# Fitting a nanobody to a pyridoxamine 5'-phosphate oxidase family protein

How can a binder cover nonpolar side chains while accommodating the charges and amides around them? That is the problem at this site on a pyridoxamine 5'-phosphate oxidase family protein from Syntrophomonadaceae. Every structure here is computed, and each binding verdict derives from those models, with nothing measured.

Target sequence: MDEILKILRDNGVFFVATTDGNAGRVRPFGFAEIYDGRLFFFTGKDKEVYQQLIARPDCEICSCSPTGQWLRVRGRAVFDESREIKKKIFASMPNLLNLYKQGEDDPRGAAFYLENPEAVLMDMQGNFRKFDI

Starting nanobody: QVQLQESGGGLVQAGGSLRLSCAKSGRGFIVYGMGWFRQAPGKEREFVAAIWVRSGITNYADSVKGRFTILRDKGMNTAYLQMNSLEPEDTAVYYCAADTVDLQNNELSAFWGQGTQVTVSS

The two are predicted to dock like this:
């Protein structure tokens, strides 16, 4: 799990794919952190991605490095309404307070982790690695 | 919105050194990459150097390898371009650029500074 987080943070941006009815949707994310052995992400309840994950929690994340490696992480989104998790998130990324001004008490904040995650890393030379998580 | 402010440009003799700075400000964005581009009169803007701000991985144009170094400070609010062994051909307006994630709209955005003039005399 720690190695997956390092890849996501080093790349600085990753893309989250979701389902919207019969359509695929994708958008960039920039926050990930490990809390209690789980890989957490953050979004807002006013966002389309939130509605899409509530309707269908299956999702996949992709991140590409500047050196031609790409990481894919798939799983099921589980939203955690815990005030303690949100408190940790805002402590880790204070810049989020510029959007969610009430911090852990902001009703728009939505933290989630991936249940049953599967992660693979590939490169342009045909190397393939499945993470044991 | 992200705002980029370049400084450190000026006139320098060939063989000399100059350090450019680019300070970023703004809210609601994650900056994942910063870089420098340059444009000489009558030419297209060309890539000079880039850094992935969290990993520190760098990339350079062939024409500046070994002479220029891109750096970032610990606060990740400032990127630098250390330019050594300057040549007259390095004369250009140097632009700072930032690649960002817009946290509010879940979009990618690129921001550019206004540029700073570097002139290398013989």
């Amino acid at each position: 799990m720690d190695e997956i987080l390092k890849i996501l943070r080093d790349n600085g941006v990753f893309f989250v794919a979701t389902t919207d009815g019969n359509a695929g949707r994708v958008r960039p994310f920039g926050f990930a952190e490990i809390y209690d052995g789980r890989l957490f992400f953050f979004t807002g309840k006013d966002k389309e991605v939130y509605q899409q994950l509530i309707a269908r929690p299956d999702c996949e994340i992709c991140s590409c490095s500047p050196t031609g490696q790409w990481l894919r992480v798939r799983g099921r989104a589980v939203f955690d309404e815990s005030r303690e998790i949100k408190k940790k998130i805002f402590a880790s990324m204070p810049n989020l307070l510029n959007l969610y001004k009430q911090g852990e008490d902001d009703p728009r904040g939505a933290a989630f982790y991936l249940e049953n995650p599967e992660a693979v890393l590939m490169d342009m030379q045909g190397n393939f690695r499945k993470f044991d998580i | 919105q992200v705002q980029l402010q370049e400084s450190g440009g000026g006139l320098v003799q060939a063989g000399g050194s100059l350090r450019l700075s680019c300070a970023k400000s703004g809210r609601g964005f994650i900056v994942y990459g910063m870089g420098w581009f340059r444009q000489a009169p009558g030419k297209e803007r060309e890539f000079v150097a880039a850094i992935w701000v969290r990993s520190g991985i760098t990339n350079y144009a062939d024409s500046v390898k070994g002479r220029f170094t891109i750096l970032r400070d610990k606060g990740m609010n400032t990127a630098y371009l250390q330019m050594n062994s300057l040549e007259p051909e390095d004369t250009a307006v140097y632009y700072c650029a930032a690649d960002t994630v817009d946290l509010q709209n879940n979009e990618l955005s690129a921001f550019w500074g206004q540029g700073t003039q570097v002139t290398v005399s013989s």

Numbering runs sequentially along each chain, without an antibody scheme. Replacements are always in the nanobody, and each candidate is built from and compared with the incumbent, the best design so far.

## The Asn95 helix and the nonpolar patch

What follows from Arg27Gln + Trp52Ala? The binder's Arg27 lies against target Asn98, and its Trp52 against target Asn11 and Pro66.

Prediction: The candidate ranks lower, and the model cannot place it reliably. Losing the large indole may matter, but either replacement could be responsible.

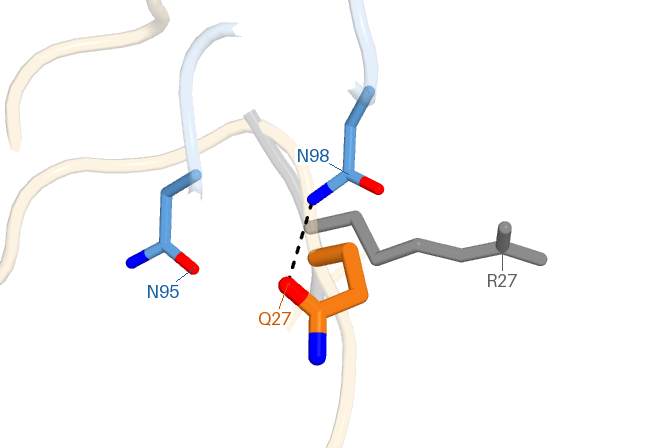
Arg27Gln near target Asn95 and Asn98, with the old side chain gray, the new one orange and target residues blue. These views use one predicted model apiece and draw its polar contacts as dashes; the description keeps to bonds found in a majority of the models.

What about Gly28Thr, where the glycine only grazes target Asn95, Asn98 and Leu99?

Prediction: The ranking is essentially unchanged, so the incumbent stays. Threonine just brushes Asn98, apparently fitting without adding much.

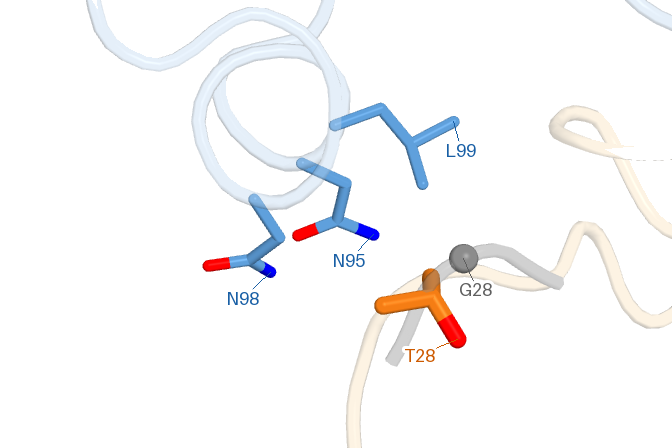
Gly28Thr beside target Asn95, Asn98 and Leu99.

How does Ile30Leu + Val101Ile fare? Ile30 rests on target Gly30 and Met93, and Val101 on target Val13 and Pro28.

Prediction: The pair is predicted to improve binding and becomes the incumbent. Both residues keep their partners. A different branch point and an extra carbon may fill these nonpolar spaces more snugly, though their contributions cannot be separated.

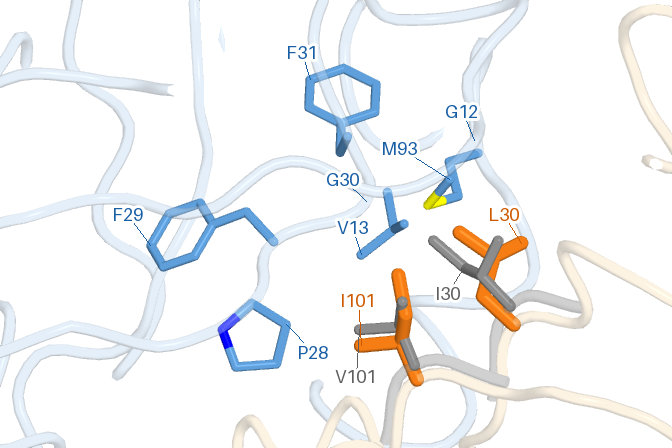
Ile30Leu + Val101Ile among target residues including Val13, Pro28, Gly30 and Met93.

## From the Arg9–Val13 stretch to Pro66 and Phe15

What does Ser55Arg do, given that the serine sits against target Asp10?

Prediction: It ranks far lower, with no dependable binding pose. Arginine could in principle pair with aspartate, but it may be too bulky here, or repelled by target Arg9.

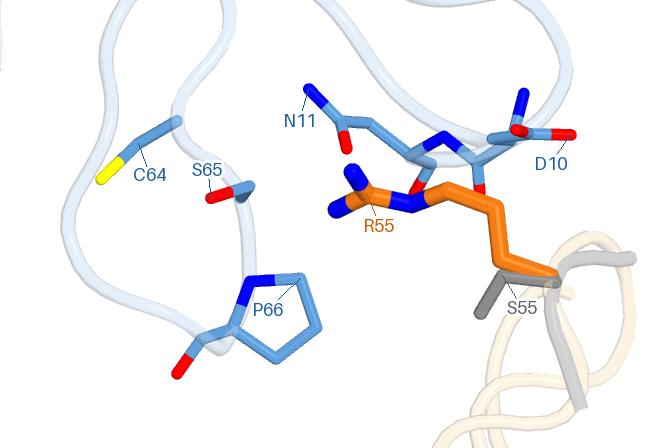
Ser55Arg laid onto the incumbent's pose, near target Asp10, Asn11 and Pro66.

How does Trp52Met + Gln104Glu compare? Trp52 now contacts target Pro66, while Gln104 touches target Leu99 and makes a backbone hydrogen bond with target Lys47.

Prediction: It ranks about level and is not adopted. Glu104 keeps the hydrogen bond and adds a salt bridge to Lys47, while Met52 only skims target Asp10, Asn11 and Gly12. Binder Ile57 loses target Pro66, Ile101 loses target Pro28, and Leu103 loses its backbone hydrogen bond to Lys47. Gains and losses may cancel.

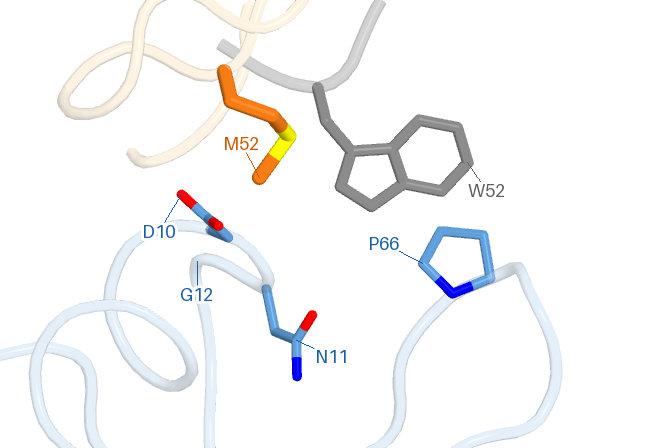
Trp52Met near target Asp10, Asn11, Gly12 and Pro66.

What is the effect of Tyr32Leu, where the ring covers target Gly12 and Val13?

Prediction: It is predicted to impair binding severely, and no clear pose emerges. Glycine leaves backbone exposed, which a flat ring probably covers better than a branched chain.

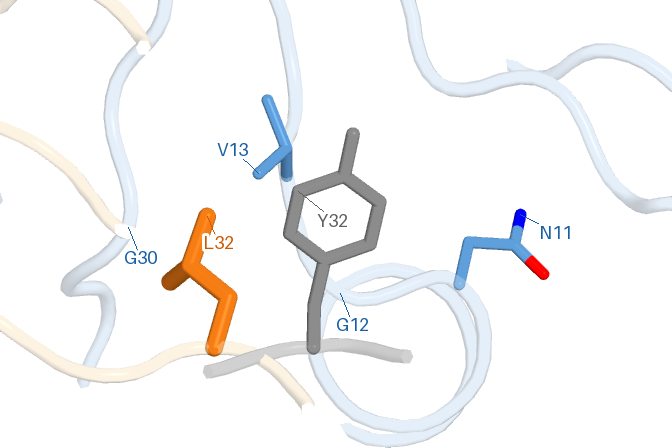
Tyr32Leu beside target Gly12 and Val13.

And Leu30Phe + Leu108Tyr? Leu30 meets target Gly30 and Met93, and Leu108 meets target Phe15 and Pro28.

Prediction: This candidate ranks much lower, and its placement is uncertain. One or both rings may overcrowd spaces that accommodate leucine.

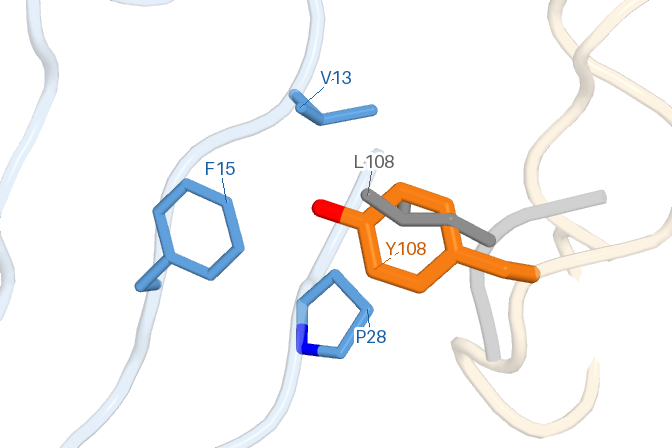
Leu108Tyr near target Val13, Phe15 and Pro28.

What comes of Arg54Asn + Ile57Phe? Arg54 touches target Arg9 and Asp10, bringing two positive charges together. Ile57 contacts target Pro66.

Prediction: The pair ranks higher and takes over as incumbent. Asn54 keeps both neighbors and hydrogen-bonds to the Arg9 backbone, while Phe57 spans target Pro66 and Thr67. Reduced repulsion and broader packing could each contribute.

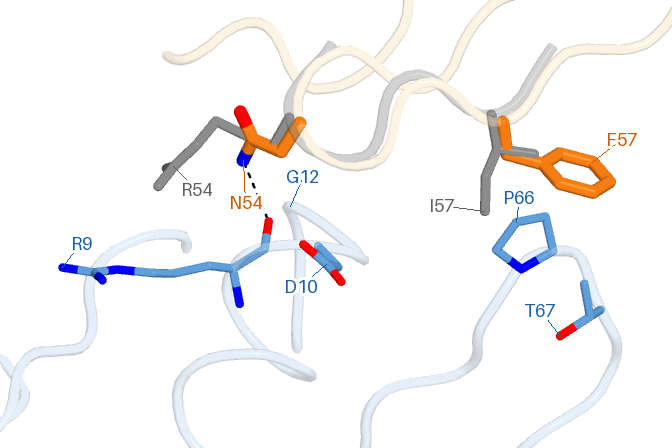
Arg54Asn + Ile57Phe with target Arg9, Asp10, Pro66 and Thr67.

## CDR3 at the basic patch

How does Asn106Glu perform? The asparagine leans on target Arg27 and hydrogen-bonds to target Lys47 and the backbone of target Pro28.

Prediction: It is predicted to improve binding and is carried forward. Glu106 lies against Arg27 and Lys47 and hydrogen-bonds to target Thr43. The asparagine's bonds disappear, as does binder Leu103's backbone bond to Lys47. A carboxylate probably suits these positive surroundings, although no salt bridge is modelled.

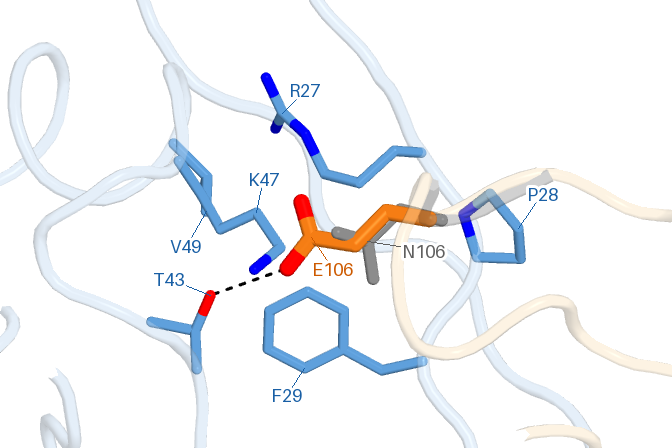
Asn106Glu among target Arg27, Pro28, Thr43 and Lys47.

What happens next door with Glu107Asp, where the glutamate scarcely reaches target Pro28?

Prediction: The candidate ranks far lower. Aspartate's contact is equally faint, so local contacts do not explain the drop. Elsewhere, binder Gly28 and Phe29 lose their backbone hydrogen bonds to target Asn95, and Glu106 loses its bond to target Thr43. The shorter side chain may alter the loop's shape and shift the binder.

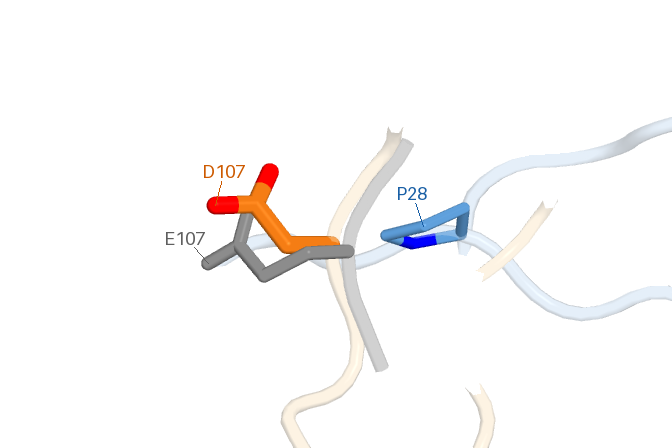
Glu107Asp near target Pro28.

## The CDR loops around Asn95, Leu99 and Pro66

Where does Gly28Ala + Trp52Gly land? The Gly28 backbone now hydrogen-bonds to target Asn95, and Trp52 rests on target Asn11 and Pro66.

Prediction: It ranks lower. Ala28 merely grazes target Asn95, Asn98 and Leu99, and Gly52 holds no consistent contact. Threonine was tolerated at 28 in an earlier design, making the missing tryptophan the likelier cause, though neither replacement is isolated.

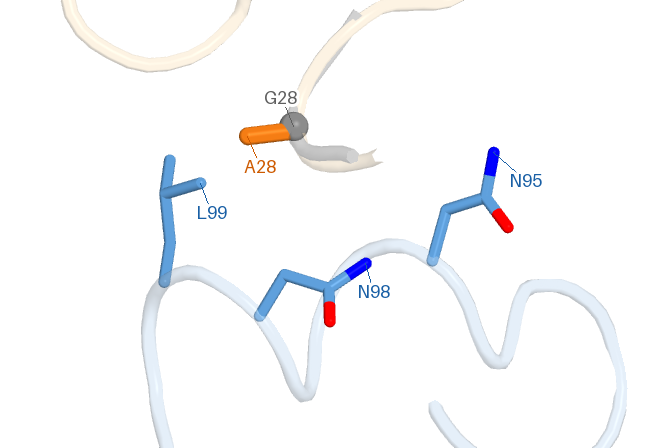
Gly28Ala beside target Asn95, Asn98 and Leu99.

What results from Gln104Gly + Leu108Phe? Gln104 contacts target Leu99, and Leu108 sits on target Phe15 and Pro28.

Prediction: The pair is predicted to impair binding sharply, leaving no trustworthy pose. Glycine may loosen CDR3, or the ring may crowd position 108, as tyrosine might have done.

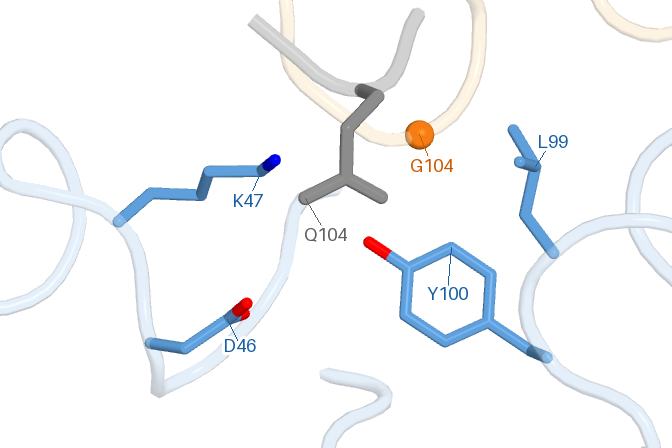
Gln104Gly near target Asp46, Lys47, Leu99 and Tyr100.

What about Tyr32Asn + Leu103Ile? Tyr32 covers target Gly12 and Val13, while Leu103 lightly touches target Lys47, Met93, Asn95, Leu96 and Leu99.

Prediction: The candidate ranks far lower and cannot be positioned with confidence. Since Tyr32Leu alone caused a large drop, losing the ring may be enough. The isoleucine's effect is unknown.

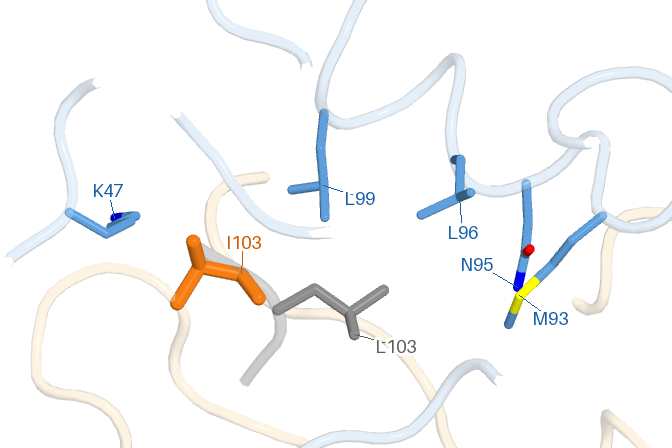
Leu103Ile among target Lys47, Met93, Asn95, Leu96 and Leu99.

How does Phe57Ser + Gln104Ala turn out? Phe57 lies across target Pro66 and Thr67, and Gln104 against target Leu99.

Prediction: It ranks much lower. Ser57 makes no lasting contact, Ala104 only brushes target Lys47, and binder Gly28 and Phe29 lose their backbone bonds to target Asn95. Trimming two separate contact points may unsettle the whole interface.

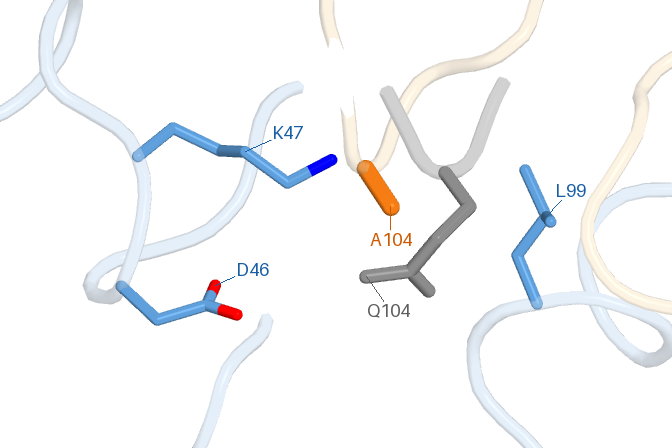
Gln104Ala near target Asp46, Lys47 and Leu99.

What does Phe29Asn + Asn54Arg bring? The backbone of binder Phe29 hydrogen-bonds to target Asn95. Asn54 touches target Arg9 and Asp10 and bonds to the Arg9 backbone.

Prediction: The pair is predicted to impair binding. Asn29 hardly touches Asn95, and binder Gly28 also loses its bond there. Arg54 gives up the hydrogen bond and the Asp10 contact, and puts positive charge back beside Arg9. Either disturbance could account for the result.

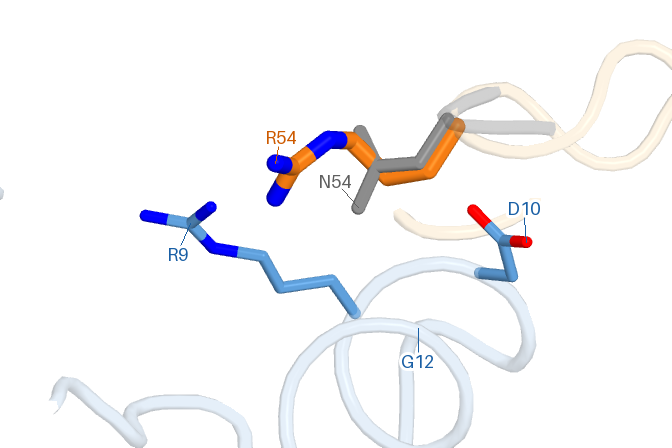
Asn54Arg beside target Arg9, Asp10 and Gly12.

## What this target wants

The best design carries Ile30Leu + Arg54Asn + Ile57Phe + Val101Ile + Asn106Glu. It ranks far higher than the start, with a confidently modelled interface.

Final nanobody: QVQLQESGGGLVQAGGSLRLSCAKSGRGFLVYGMGWFRQAPGKEREFVAAIWVNSGFTNYADSVKGRFTILRDKGMNTAYLQMNSLEPEDTAVYYCAADTIDLQNEELSAFWGQGTQVTVSS

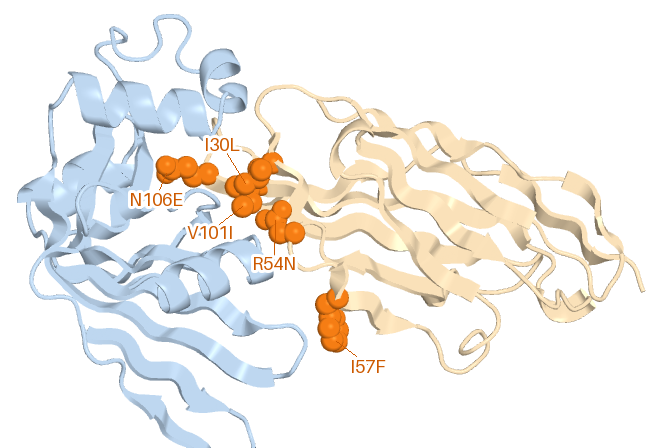
The whole final complex, with the target pale blue, the binder pale orange and side chains that differ from the start as orange spheres.

On the nonpolar surface, the predictions favor aliphatic side chains: Leu30 on target Gly30 and Met93, Ile101 on target Val13 and Pro28, and Leu108 on target Phe15 and Pro28. They favor rings over the target's loops, with Tyr32 on Gly12 and Val13 and Phe57 on Pro66 and Thr67. Position 52 appears to need bulk, as with tryptophan against target Asn11 and Pro66.

At the polar sites, they favor neutral Asn54 beside target Arg9, small Ser55 beside target Asp10, and acidic Glu106 among target Arg27, Thr43 and Lys47. The best design also retains a long polar side chain at 104, binder Arg27 against target Asn98, and backbone bonds from binder Gly28 and Phe29 to target Asn95.

The predictions argue most directly against Tyr32Leu, Ser55Arg and Glu107Asp, each tested alone. With less certainty, because these came in pairs, they disfavor rings at 30 or 108, arginine at 54, and very small residues at 52, 57 or 104.